# Designing an antibody Fv against a bacterial HicA-family addiction module toxin

Target: MGRKLRGISGQEAIEAFKKFGYSQRKGKGSHVNLVKPGSNRLTIPLHTELSVGLLANEIKKAGLTVEEFQELLGR

Starting Fv, with each chain numbered sequentially: VH: QVQLVQSGAEVKKPGSSVKVSCKASGYKFKFYYMNWVRQAPGQGLEWMGRIDPRRGKTDYNGKFKGRVTITADKSTSTAYMELSSLRSEDTAVYYCARESNIVGAFDYWGQGTLVTVSS VL: DIVMTQTPLSLPVTPGEPASISCRSSKSVVFEDTSAYLYWYLQKPGQSPQLLIYQASNRLSGVPDRFSGSGSGTDFTLKISRVEAEDVGVYYCAQTLEPPYTFGGGTKVEIK

Backbone model:
């Protein structure tokens, strides 16, 4: 969790989850919903830097470890 | 350069088991479901099941009622499909197919493994 | 289980003429207003299936533009604008919205 998740924007997180098969759901607002058949829905705010706690929780909901998420992120 | 290379053809007797391997290369094996699809002679495609190599989680077509076991070895990037209690109607070509993370399609297929079940 | 119904089962075509293949699913294969989890595969004689169209309408890179997919919800169509000899084989639609994944029965396209 820790510093490995610092400095990650909402858009960067969205792109990483898309590499894991999530799709953006059509809609409005300052948040993006990500959906994947058979998986928990994710909600990602469009912030320049995500809260570490928020991002860690969404990673867990996706069934990923932090290390796996970082592989998708390209770090 | 994604490749899926399957083990060779097999001839089996009724009541025995067969285990087909599918060795993957050219991509991060653990991040993609591996599917198994069979095709009896002159027939269509039939999905048998899939495995998430990262978690070992499987989903099976209930038609096979526990006769199918799908496994994966991340250290060798190899998936396996074992079909037990073989019958003559299990004679088919067995394919492995990678499920794309991005689009959900079977984007790469193995060359197929003919399994013949005869007395 | 989502049943996939293809028509026709056999489609003899004159070279250079169009071909059209229908695929109907027993329930919508569109997930939460995002994408259709509907795919088209071609199995040429003696070969493994190969992906042509993903998510109903997108051609895989390298697939000729004479192939087009369309449709929504439960009704989908694959069209070949001008059939060529290399297009012969069996075409399958498939869904990966939910397990068990299911295929249509296939459409055998032949040159007359």
């Amino acid at each position: 969790m820790g510093r490995k998740l610092r400095g990650i924007s909402g858009q960067e997180a969205i792109e990483a989850f898309k590499k894991f098969g999530y799709s953006q759901r059509k809609g409005k607002g300052s948040h993006v919903n990500l959906v994947k058949p058979g998986s928990n829905r994710l909600t990602i705010p469009l912030h320049t830097e995500l809260s570490v706690g928020l991002l860690a929780n969404e990673i867990k909901k996706a069934g990923l470890t932090v290390e796996e998420f970082q592989e998708l992120l390209g770090r | 350069q994604v490749q899926l290379v399957q083990s060779g053809a097999e001839v089996k007797k009724p009541g025995s088991s067969v285990k087909v391997s599918c060795k993957a290369s050219g991509y991060k094996f653990k991040f993609y479901y591996m599917n198994w699809v069979r095709q009896a002679p002159g027939q269509g495609l039939e999905w048998m099941g899939r495995i998430d190599p990262r978690r070992g989680k499987t989903d099976y077509n209930g038609k096979f009622k526990g006769r199918v076991t799908i496994t994966a070895d991340k250290s060798t990037s190899t998936a396996y499909m074992e079909l037990s209690s073989l019958r003559s109607e299990d004679t088919a070509v067995y394919y492995c197919a990678r499920e794309s993370n991005i689009v959900g399609a079977f984007d790469y297929w193995g060359q197929g493994t003919l399994v013949t079940v005869s007395s | 289980d989502i049943v996939m119904t293809q028509t026709p089962l056999s489609l003899p075509v004159t070279p250079g003429e169009p071909a059209s293949i229908s695929c109907r699913s027993s329930k919508s294969v569109v997930f939460e207003d995002t994408s259709a989890y509907l795919y088209w595969y071609l199995q040429k004689p003696g070969q493994s299936p190969q992906l042509l169209i993903y998510q109903a309408s997108n051609r895989l890179s390298g697939v000729p533009d004479r192939f087009s997919g369309s449709g929504s919800g439960t009704d989908f169509t694959l069209k070949i604008s001008r059939v060529e000899a290399e297009d012969v084989g069996v075409y399958y639609c498939a869904q990966t919205l939910e397990p068990p994944y299911t295929f249509g029965g296939g459409t055998k396209v032949e040159i007359k």

Every structure and outcome here is a model's prediction, plausible but not checked by experiment.

## Mutant 1

Problem: Heavy-chain Ile102, in CDR-H3, only grazes the target's Lys18. Is the binder predicted to attach better after Ile102Arg?

Solution: Yes, the model has it attaching better, and this mutant becomes the current lead. Arg102 brushes the target's Lys18, Lys19 and Gly21, while light-chain Glu32 gains a backbone hydrogen bond to the target's Arg25. These modest changes do not clearly explain the gain.

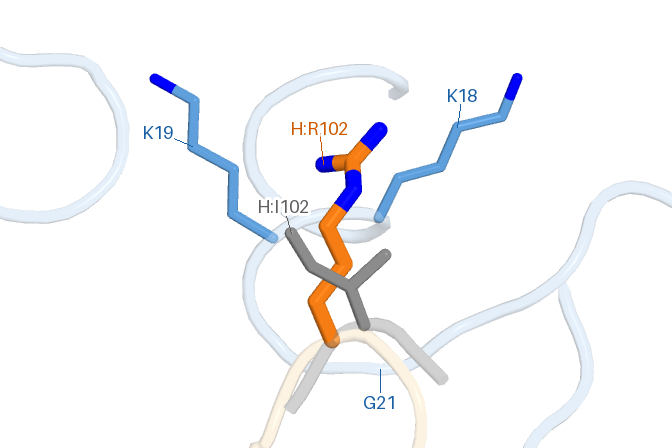
Heavy-chain Ile102Arg, old side chain in gray and new in orange, beside the target's Lys18, Lys19 and Gly21 in blue. Each close-up shows one of several predicted models, with close polar atoms joined by dashes; some don't hold up in repeat predictions, and the text doesn't count them.

## Mutant 2

Problem: In CDR-L1, light-chain Glu32 lies against the target's Arg25, makes a backbone hydrogen bond to it and forms a salt bridge with Arg41. Light-chain Tyr37 rests on the target's Pro37. What is the call on Glu32Met/Tyr37Trp: keep, cut or indifferent?

Solution: Cut; predicted binding worsens. Met32 keeps the Arg25 contacts and reaches the target's Val35 but loses the salt bridge, while Trp37 still meets Pro37. The lost charge or the bulkier ring could be responsible.

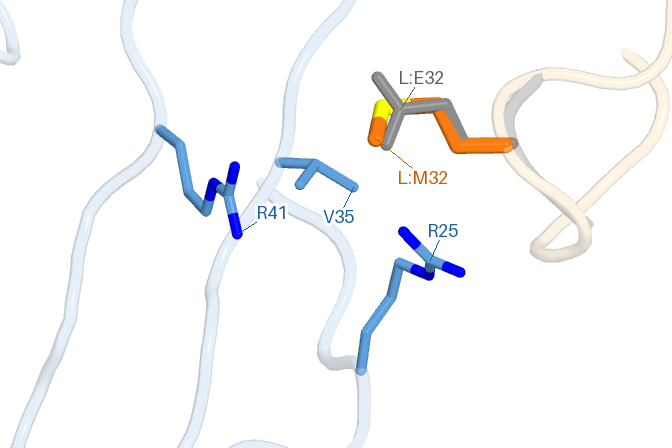
Light-chain Glu32Met with the target's Arg25, Val35 and Arg41.

## Mutant 3

Problem: Heavy-chain Phe31, in CDR-H1, lies against the target's helical Glu68 and Glu71. Heavy-chain Arg54, in CDR-H2, touches and salt-bridges that Glu68 and hydrogen-bonds to the target's Gly63 backbone. Does Phe31Asn/Arg54Val bind more tightly than the current lead in the model?

Solution: No; computed binding is weaker. Asn31 only skims the glutamates, and Val54 makes no lasting contact. Heavy-chain Arg55 takes over the hydrogen bond and salt bridge, but apparently cannot make up for the lost packing.

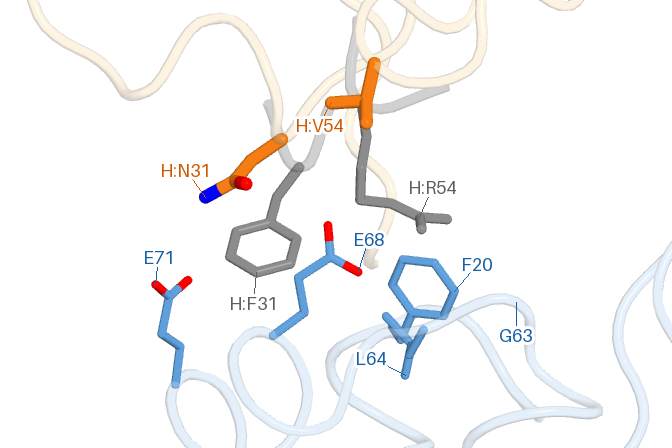
Heavy-chain Phe31Asn/Arg54Val with the target's Phe20, Gly63, Leu64, Glu68 and Glu71.

## Mutant 4

Problem: Light-chain Phe31, in CDR-L1, covers the target's loop residues Val35, Lys36 and Pro37. What would you expect from Phe31Glu?

Solution: Expect much weaker binding. The model cannot place this mutant reliably, so its contacts are unknown. A carboxylate is probably a poor substitute for a ring on this largely nonpolar patch, despite the lysine.

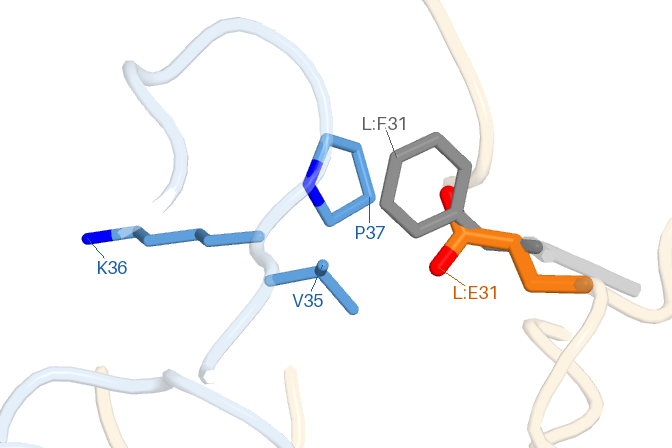
Light-chain Phe31Glu, laid onto the earlier design's pose, with the target's Val35, Lys36 and Pro37.

## Mutant 5

Problem: In the current lead, light-chain Phe31 still covers the target's Val35, Lys36 and Pro37. In what direction, if any, would Phe31Tyr move predicted binding?

Solution: It stays about where it was, and the lead is unchanged. Tyr31 covers the same residues, and heavy-chain Asn101 picks up a hydrogen bond to the target's Lys19 backbone. The ring seems to do the work, with the hydroxyl merely tolerated.

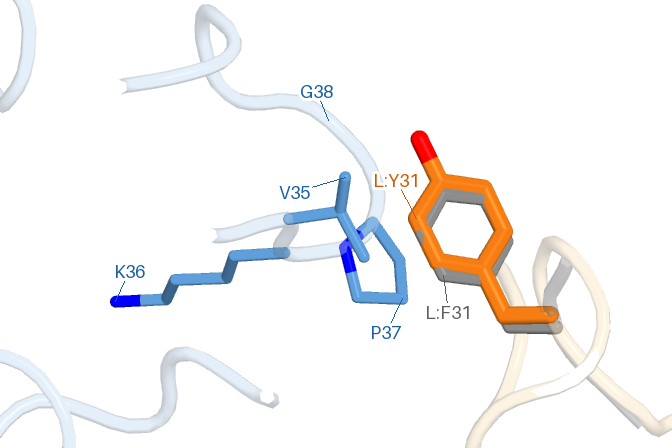
Light-chain Phe31Tyr with the target's Val35, Lys36, Pro37 and Gly38.

## Mutant 6

Problem: Neither heavy-chain Asp52, in CDR-H2, nor heavy-chain Gly104, in CDR-H3, keeps contact with the target. Is Asp52Glu/Gly104His likely to harm binding?

Solution: No, it is predicted to help greatly, and it becomes the current lead. Glu52 grazes the target's Phe20, while His104 settles against the target's Gly21 and hydrogen-bonds to its backbone. Heavy-chain Lys28 gains a hydrogen bond to the target's Glu71 backbone, and heavy-chain Asn101 gains one to the Lys19 backbone, along with packing there. Glycine leaves its backbone accessible, which plausibly suits a polar ring, though neither swap is tested alone.

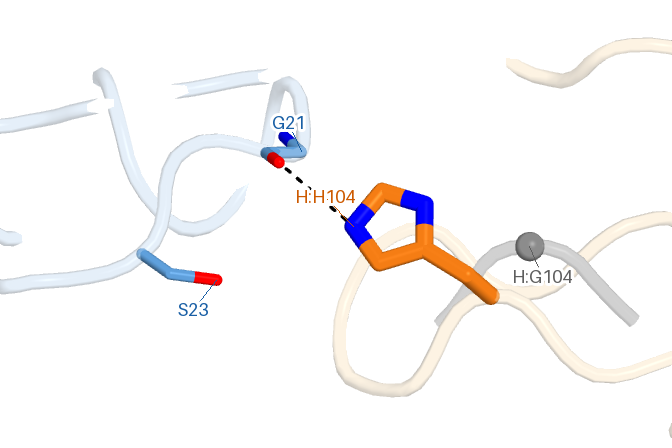
Heavy-chain Gly104His with the target's Gly21 and Ser23.

## Mutant 7

Problem: Heavy-chain Lys28, in CDR-H1, hydrogen-bonds to the target's Glu71 backbone. Light-chain Glu32 has a backbone hydrogen bond to the target's Arg25 and a salt bridge with Arg41. Is the binder predicted to attach better after heavy-chain Lys28Asp/light-chain Glu32Leu?

Solution: No, the model has it about as before, so the lead stays. Asp28 puts a negative charge near Glu71, and Leu32 trades its polar bonds for packing against the target's Arg25 and Val35. That packing may offset the losses, and neither original charge appears essential.

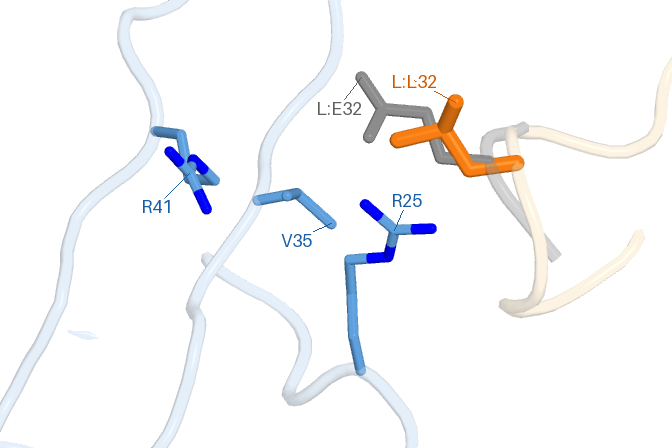
Light-chain Glu32Leu with the target's Arg25, Val35 and Arg41.

## Mutant 8

Problem: Heavy-chain Val103, in CDR-H3, and light-chain Ser35, in CDR-L1, make no lasting target contact. Keep, cut or indifferent on Val103Leu/Ser35Phe?

Solution: Keep; predicted binding improves, making this the current lead. Leu103 stays off the target, but Phe35 reaches the target's Ser23, and light-chain Glu32 now lies against the target's Arg25. The extra buried surface is a plausible cause, although Leu103 could help indirectly.

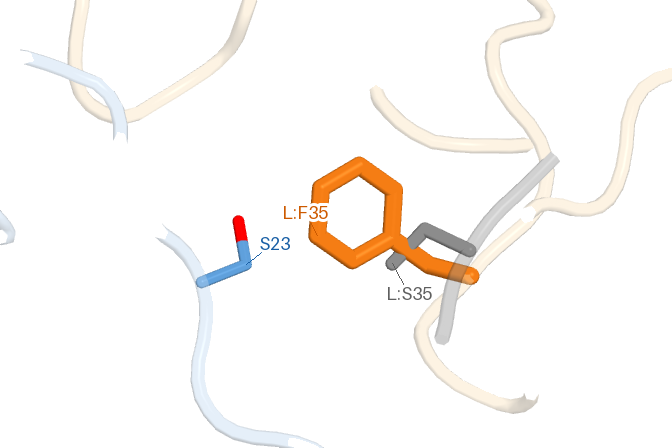
Light-chain Ser35Phe with the target's Ser23.

## Mutant 9

Problem: Heavy-chain Phe31 nestles against the target's Phe20, Glu68, Glu71 and Leu72, while light-chain Phe31 covers the target's Val35, Lys36 and Pro37. Does heavy-chain Phe31Ala/light-chain Phe31Trp bind more tightly in the model?

Solution: No; computed binding is far weaker. Ala31 loses touch with the target, and Trp31 keeps Val35 and Pro37 but not Lys36. Heavy-chain Lys28 and Arg54 lose their hydrogen bonds to the target's backbone, and Arg54 also leaves Phe20. Removing the heavy-chain ring may loosen its neighbors, but the tryptophan could share the blame.

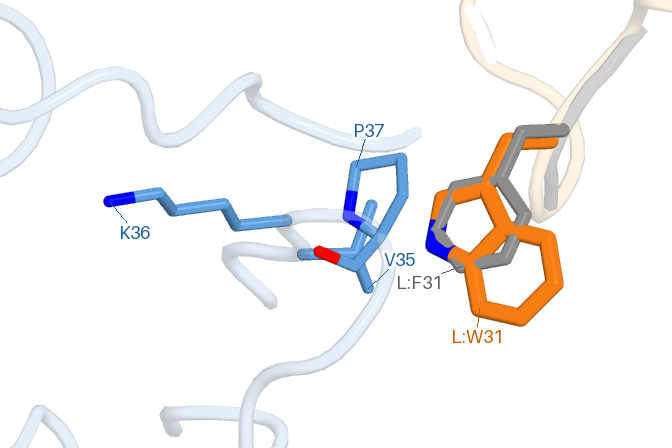
Light-chain Phe31Trp with the target's Val35, Lys36 and Pro37.

## Mutant 10

Problem: Light-chain Phe31 sits over the target's Val35, Lys36 and Pro37, whereas light-chain Ala56, in CDR-L2, has no regular contact. What would you expect from Phe31Tyr/Ala56Gly?

Solution: Expect roughly unchanged binding; the current lead stays. Tyr31 preserves the ring's contacts, and Gly56 remains off the target. Tyrosine again looks like a fair stand-in.

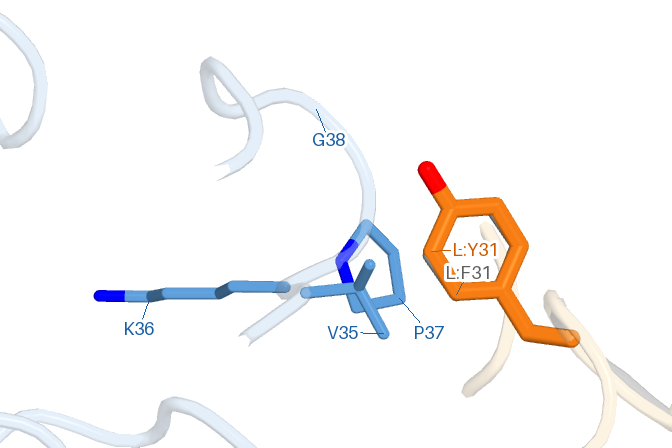
Light-chain Phe31Tyr with the target's Val35, Lys36, Pro37 and Gly38.

## Mutant 11

Problem: With light-chain Phe31 on the target's Val35, Lys36 and Pro37, in what direction, if any, would Phe31Ser move predicted binding?

Solution: Sharply downward. Ser31 makes no lasting contact, and light-chain Glu32 loses its packing against the target's Arg25 and Val35 and its salt bridge with Arg41. Light-chain Asp33 now touches Val35, while heavy-chain Arg102 sits near the like-charged Lys18 of the target. This lone swap suggests that the ring both covers the patch and positions its loop.

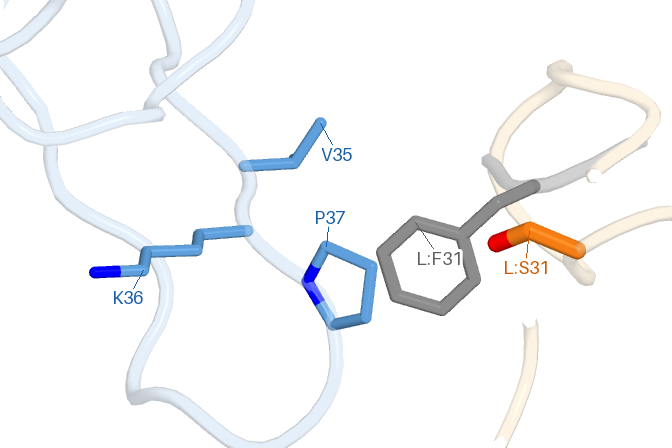
Light-chain Phe31Ser with the target's Val35, Lys36 and Pro37.

## Mutant 12

Problem: Light-chain Glu32 salt-bridges the target's Arg25 and Arg41, lies against Arg25 and Val35, and has a backbone hydrogen bond to Arg25. Light-chain Tyr37 rests on the target's Pro37. Is Glu32Arg/Tyr37Val likely to harm binding?

Solution: Yes, it is predicted to be harmful, and is dropped. Arg32 keeps only the Val35 contact and brings positive charge near Arg41, while Val37 no longer reaches the proline. Repulsion and lost packing could both contribute.

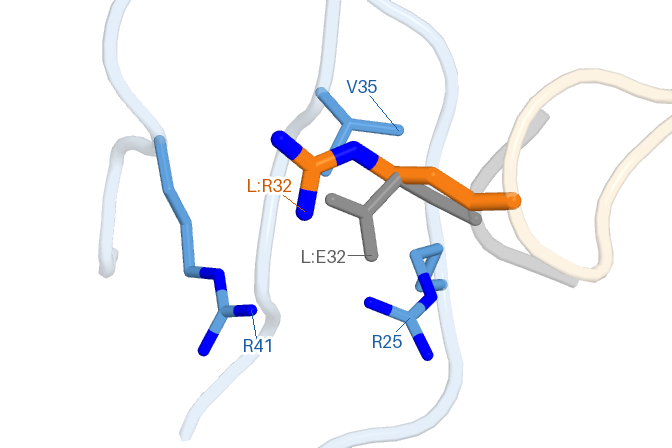
Light-chain Glu32Arg with the target's Arg25, Val35 and Arg41.

## Mutant 13

Problem: In the current lead, heavy-chain Arg102 forms a salt bridge with the target's Glu15, and light-chain Phe31 covers the target's Val35, Lys36 and Pro37. Is the binder predicted to attach better after heavy-chain Arg102Gln/light-chain Phe31Asp?

Solution: No, the model has it attaching far less well. Gln102 merely brushes the target's Lys18 and Lys19, and Asp31 loses contact. Light-chain Glu32 also gives up its packing and backbone hydrogen bond. Judging by mutants 4 and 11, losing the ring could be enough, so the cost of Gln102 is unclear.

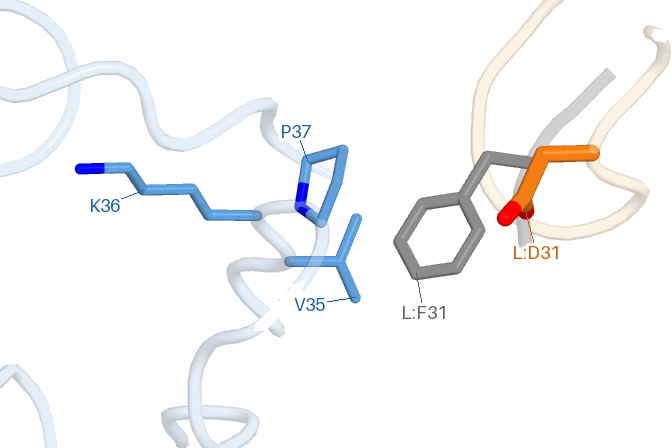
Light-chain Phe31Asp with the target's Val35, Lys36 and Pro37.

## Mutant 14

Problem: Heavy-chain Asn101, in CDR-H3, fits against the target's Lys19, Phe20 and Gly21 and hydrogen-bonds to the Lys19 backbone. Light-chain Glu32 engages the target's Arg25, Val35 and Arg41. What is the call on Asn101Tyr/Glu32Asp: keep, cut or indifferent?

Solution: Cut; predicted binding worsens greatly. Asp32 keeps both salt bridges and most other contacts, but Tyr101 touches only Phe20. Heavy-chain Lys28, Phe31 and Arg54 lose contacts too. Tyrosine may be too bulky here, though the swaps are not separated.

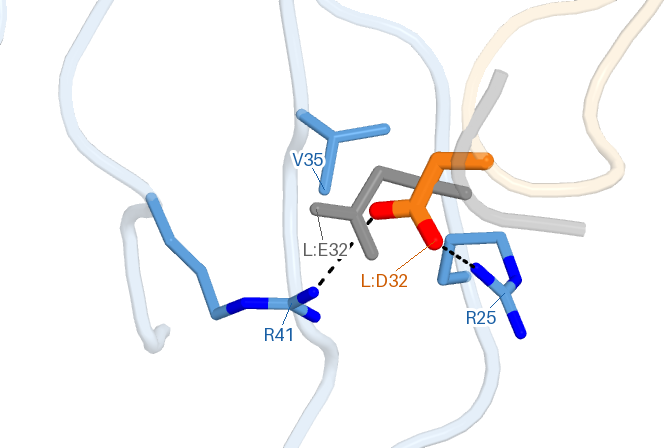
Light-chain Glu32Asp with the target's Arg25, Val35 and Arg41.

## Mutant 15

Problem: Heavy-chain Lys30, in CDR-H1, forms a salt bridge with the target's Glu71. Does Lys30Trp bind more tightly than the current lead in the model?

Solution: No; computed binding is weaker. Trp30 lies against the target's Glu68 and Glu71, heavy-chain Lys28 takes over the salt bridge, and heavy-chain Arg54 loses its packing against Glu68. This acidic surface seems to prefer a flexible positive side chain to a bulky ring at position 30.

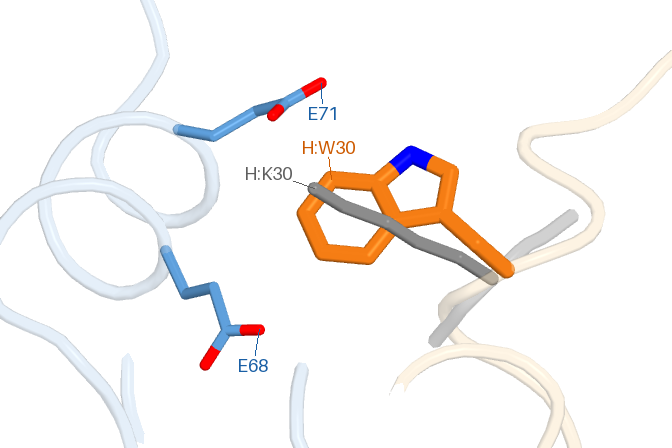
Heavy-chain Lys30Trp with the target's Glu68 and Glu71.

## Mutant 16

Problem: Heavy-chain Phe31 contacts the target's Phe20, Glu68, Glu71 and Leu72. Heavy-chain Asn101 fits along the target's Lys19, Phe20 and Gly21, hydrogen-bonding to the Lys19 backbone. What would you expect from Phe31Ile/Asn101Gln?

Solution: Expect much weaker binding. Ile31 makes no lasting contact, and Gln101 retains only Phe20. Heavy-chain Lys28 and Arg54 and light-chain Glu32 also lose contacts. A branched side chain may not replace the flat ring, and a longer amide may overshoot the backbone; either could account for the drop.

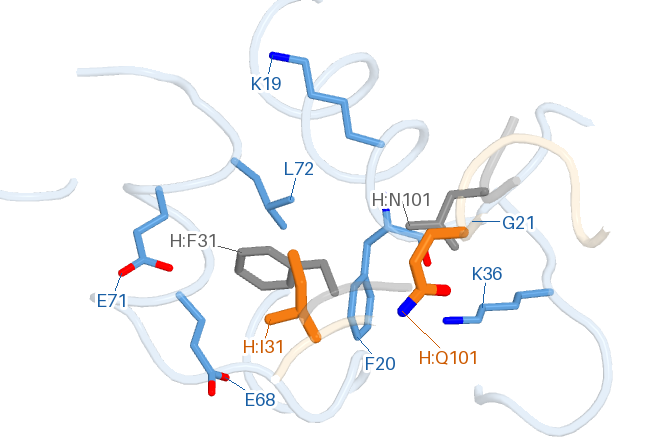
Heavy-chain Phe31Ile/Asn101Gln with the target's Lys19, Phe20, Gly21, Lys36, Glu68, Glu71 and Leu72.

## The final design and what the target wants

The best design is mutant 8, carrying heavy-chain Asp52Glu/Ile102Arg/Val103Leu/Gly104His and light-chain Ser35Phe. Its interface is modelled with confidence, and its predicted binding is far better than the starting design's.

Final sequence: VH: QVQLVQSGAEVKKPGSSVKVSCKASGYKFKFYYMNWVRQAPGQGLEWMGRIEPRRGKTDYNGKFKGRVTITADKSTSTAYMELSSLRSEDTAVYYCARESNRLHAFDYWGQGTLVTVSS VL: DIVMTQTPLSLPVTPGEPASISCRSSKSVVFEDTFAYLYWYLQKPGQSPQLLIYQASNRLSGVPDRFSGSGSGTDFTLKISRVEAEDVGVYYCAQTLEPPYTFGGGTKVEIK

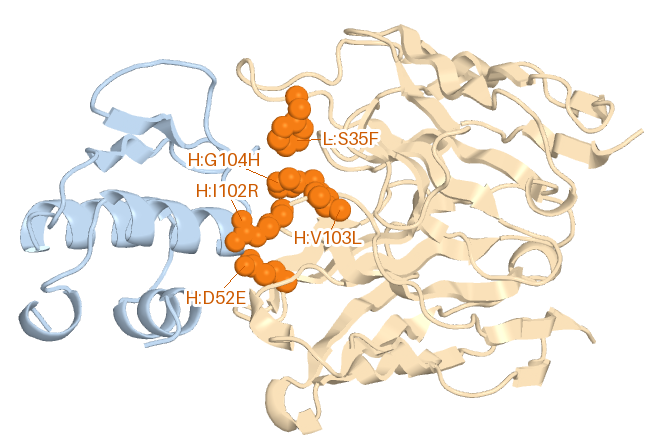
The final complex, target in pale blue and binder in pale orange, with side chains changed from the start as orange spheres.

The predictions most clearly favor phenylalanine or tyrosine at light-chain 31, over the target's Val35, Lys36 and Pro37. Nearby, they favor keeping light-chain Tyr37 on the target's Pro37 and Phe35 on its Ser23. Light-chain Glu32 suits the target's Arg25 and Arg41, though leucine appears tolerable.

On the heavy chain, they favor Phe31 against the target's Phe20 and Leu72, with positive Lys30 and Arg54 facing its Glu71 and Glu68. In CDR-H3, they favor compact Asn101 and polar His104 hydrogen-bonding to the target's Lys19 and Gly21 backbone, and Arg102 within reach of its Glu15.

They disfavor small or acidic residues at light-chain 31 and tryptophan at heavy-chain 30. On the weaker evidence of paired swaps, they also argue against removing the heavy-chain Phe31 ring or Arg54, enlarging heavy-chain Asn101, replacing light-chain Tyr37, or placing a positive charge at light-chain 32.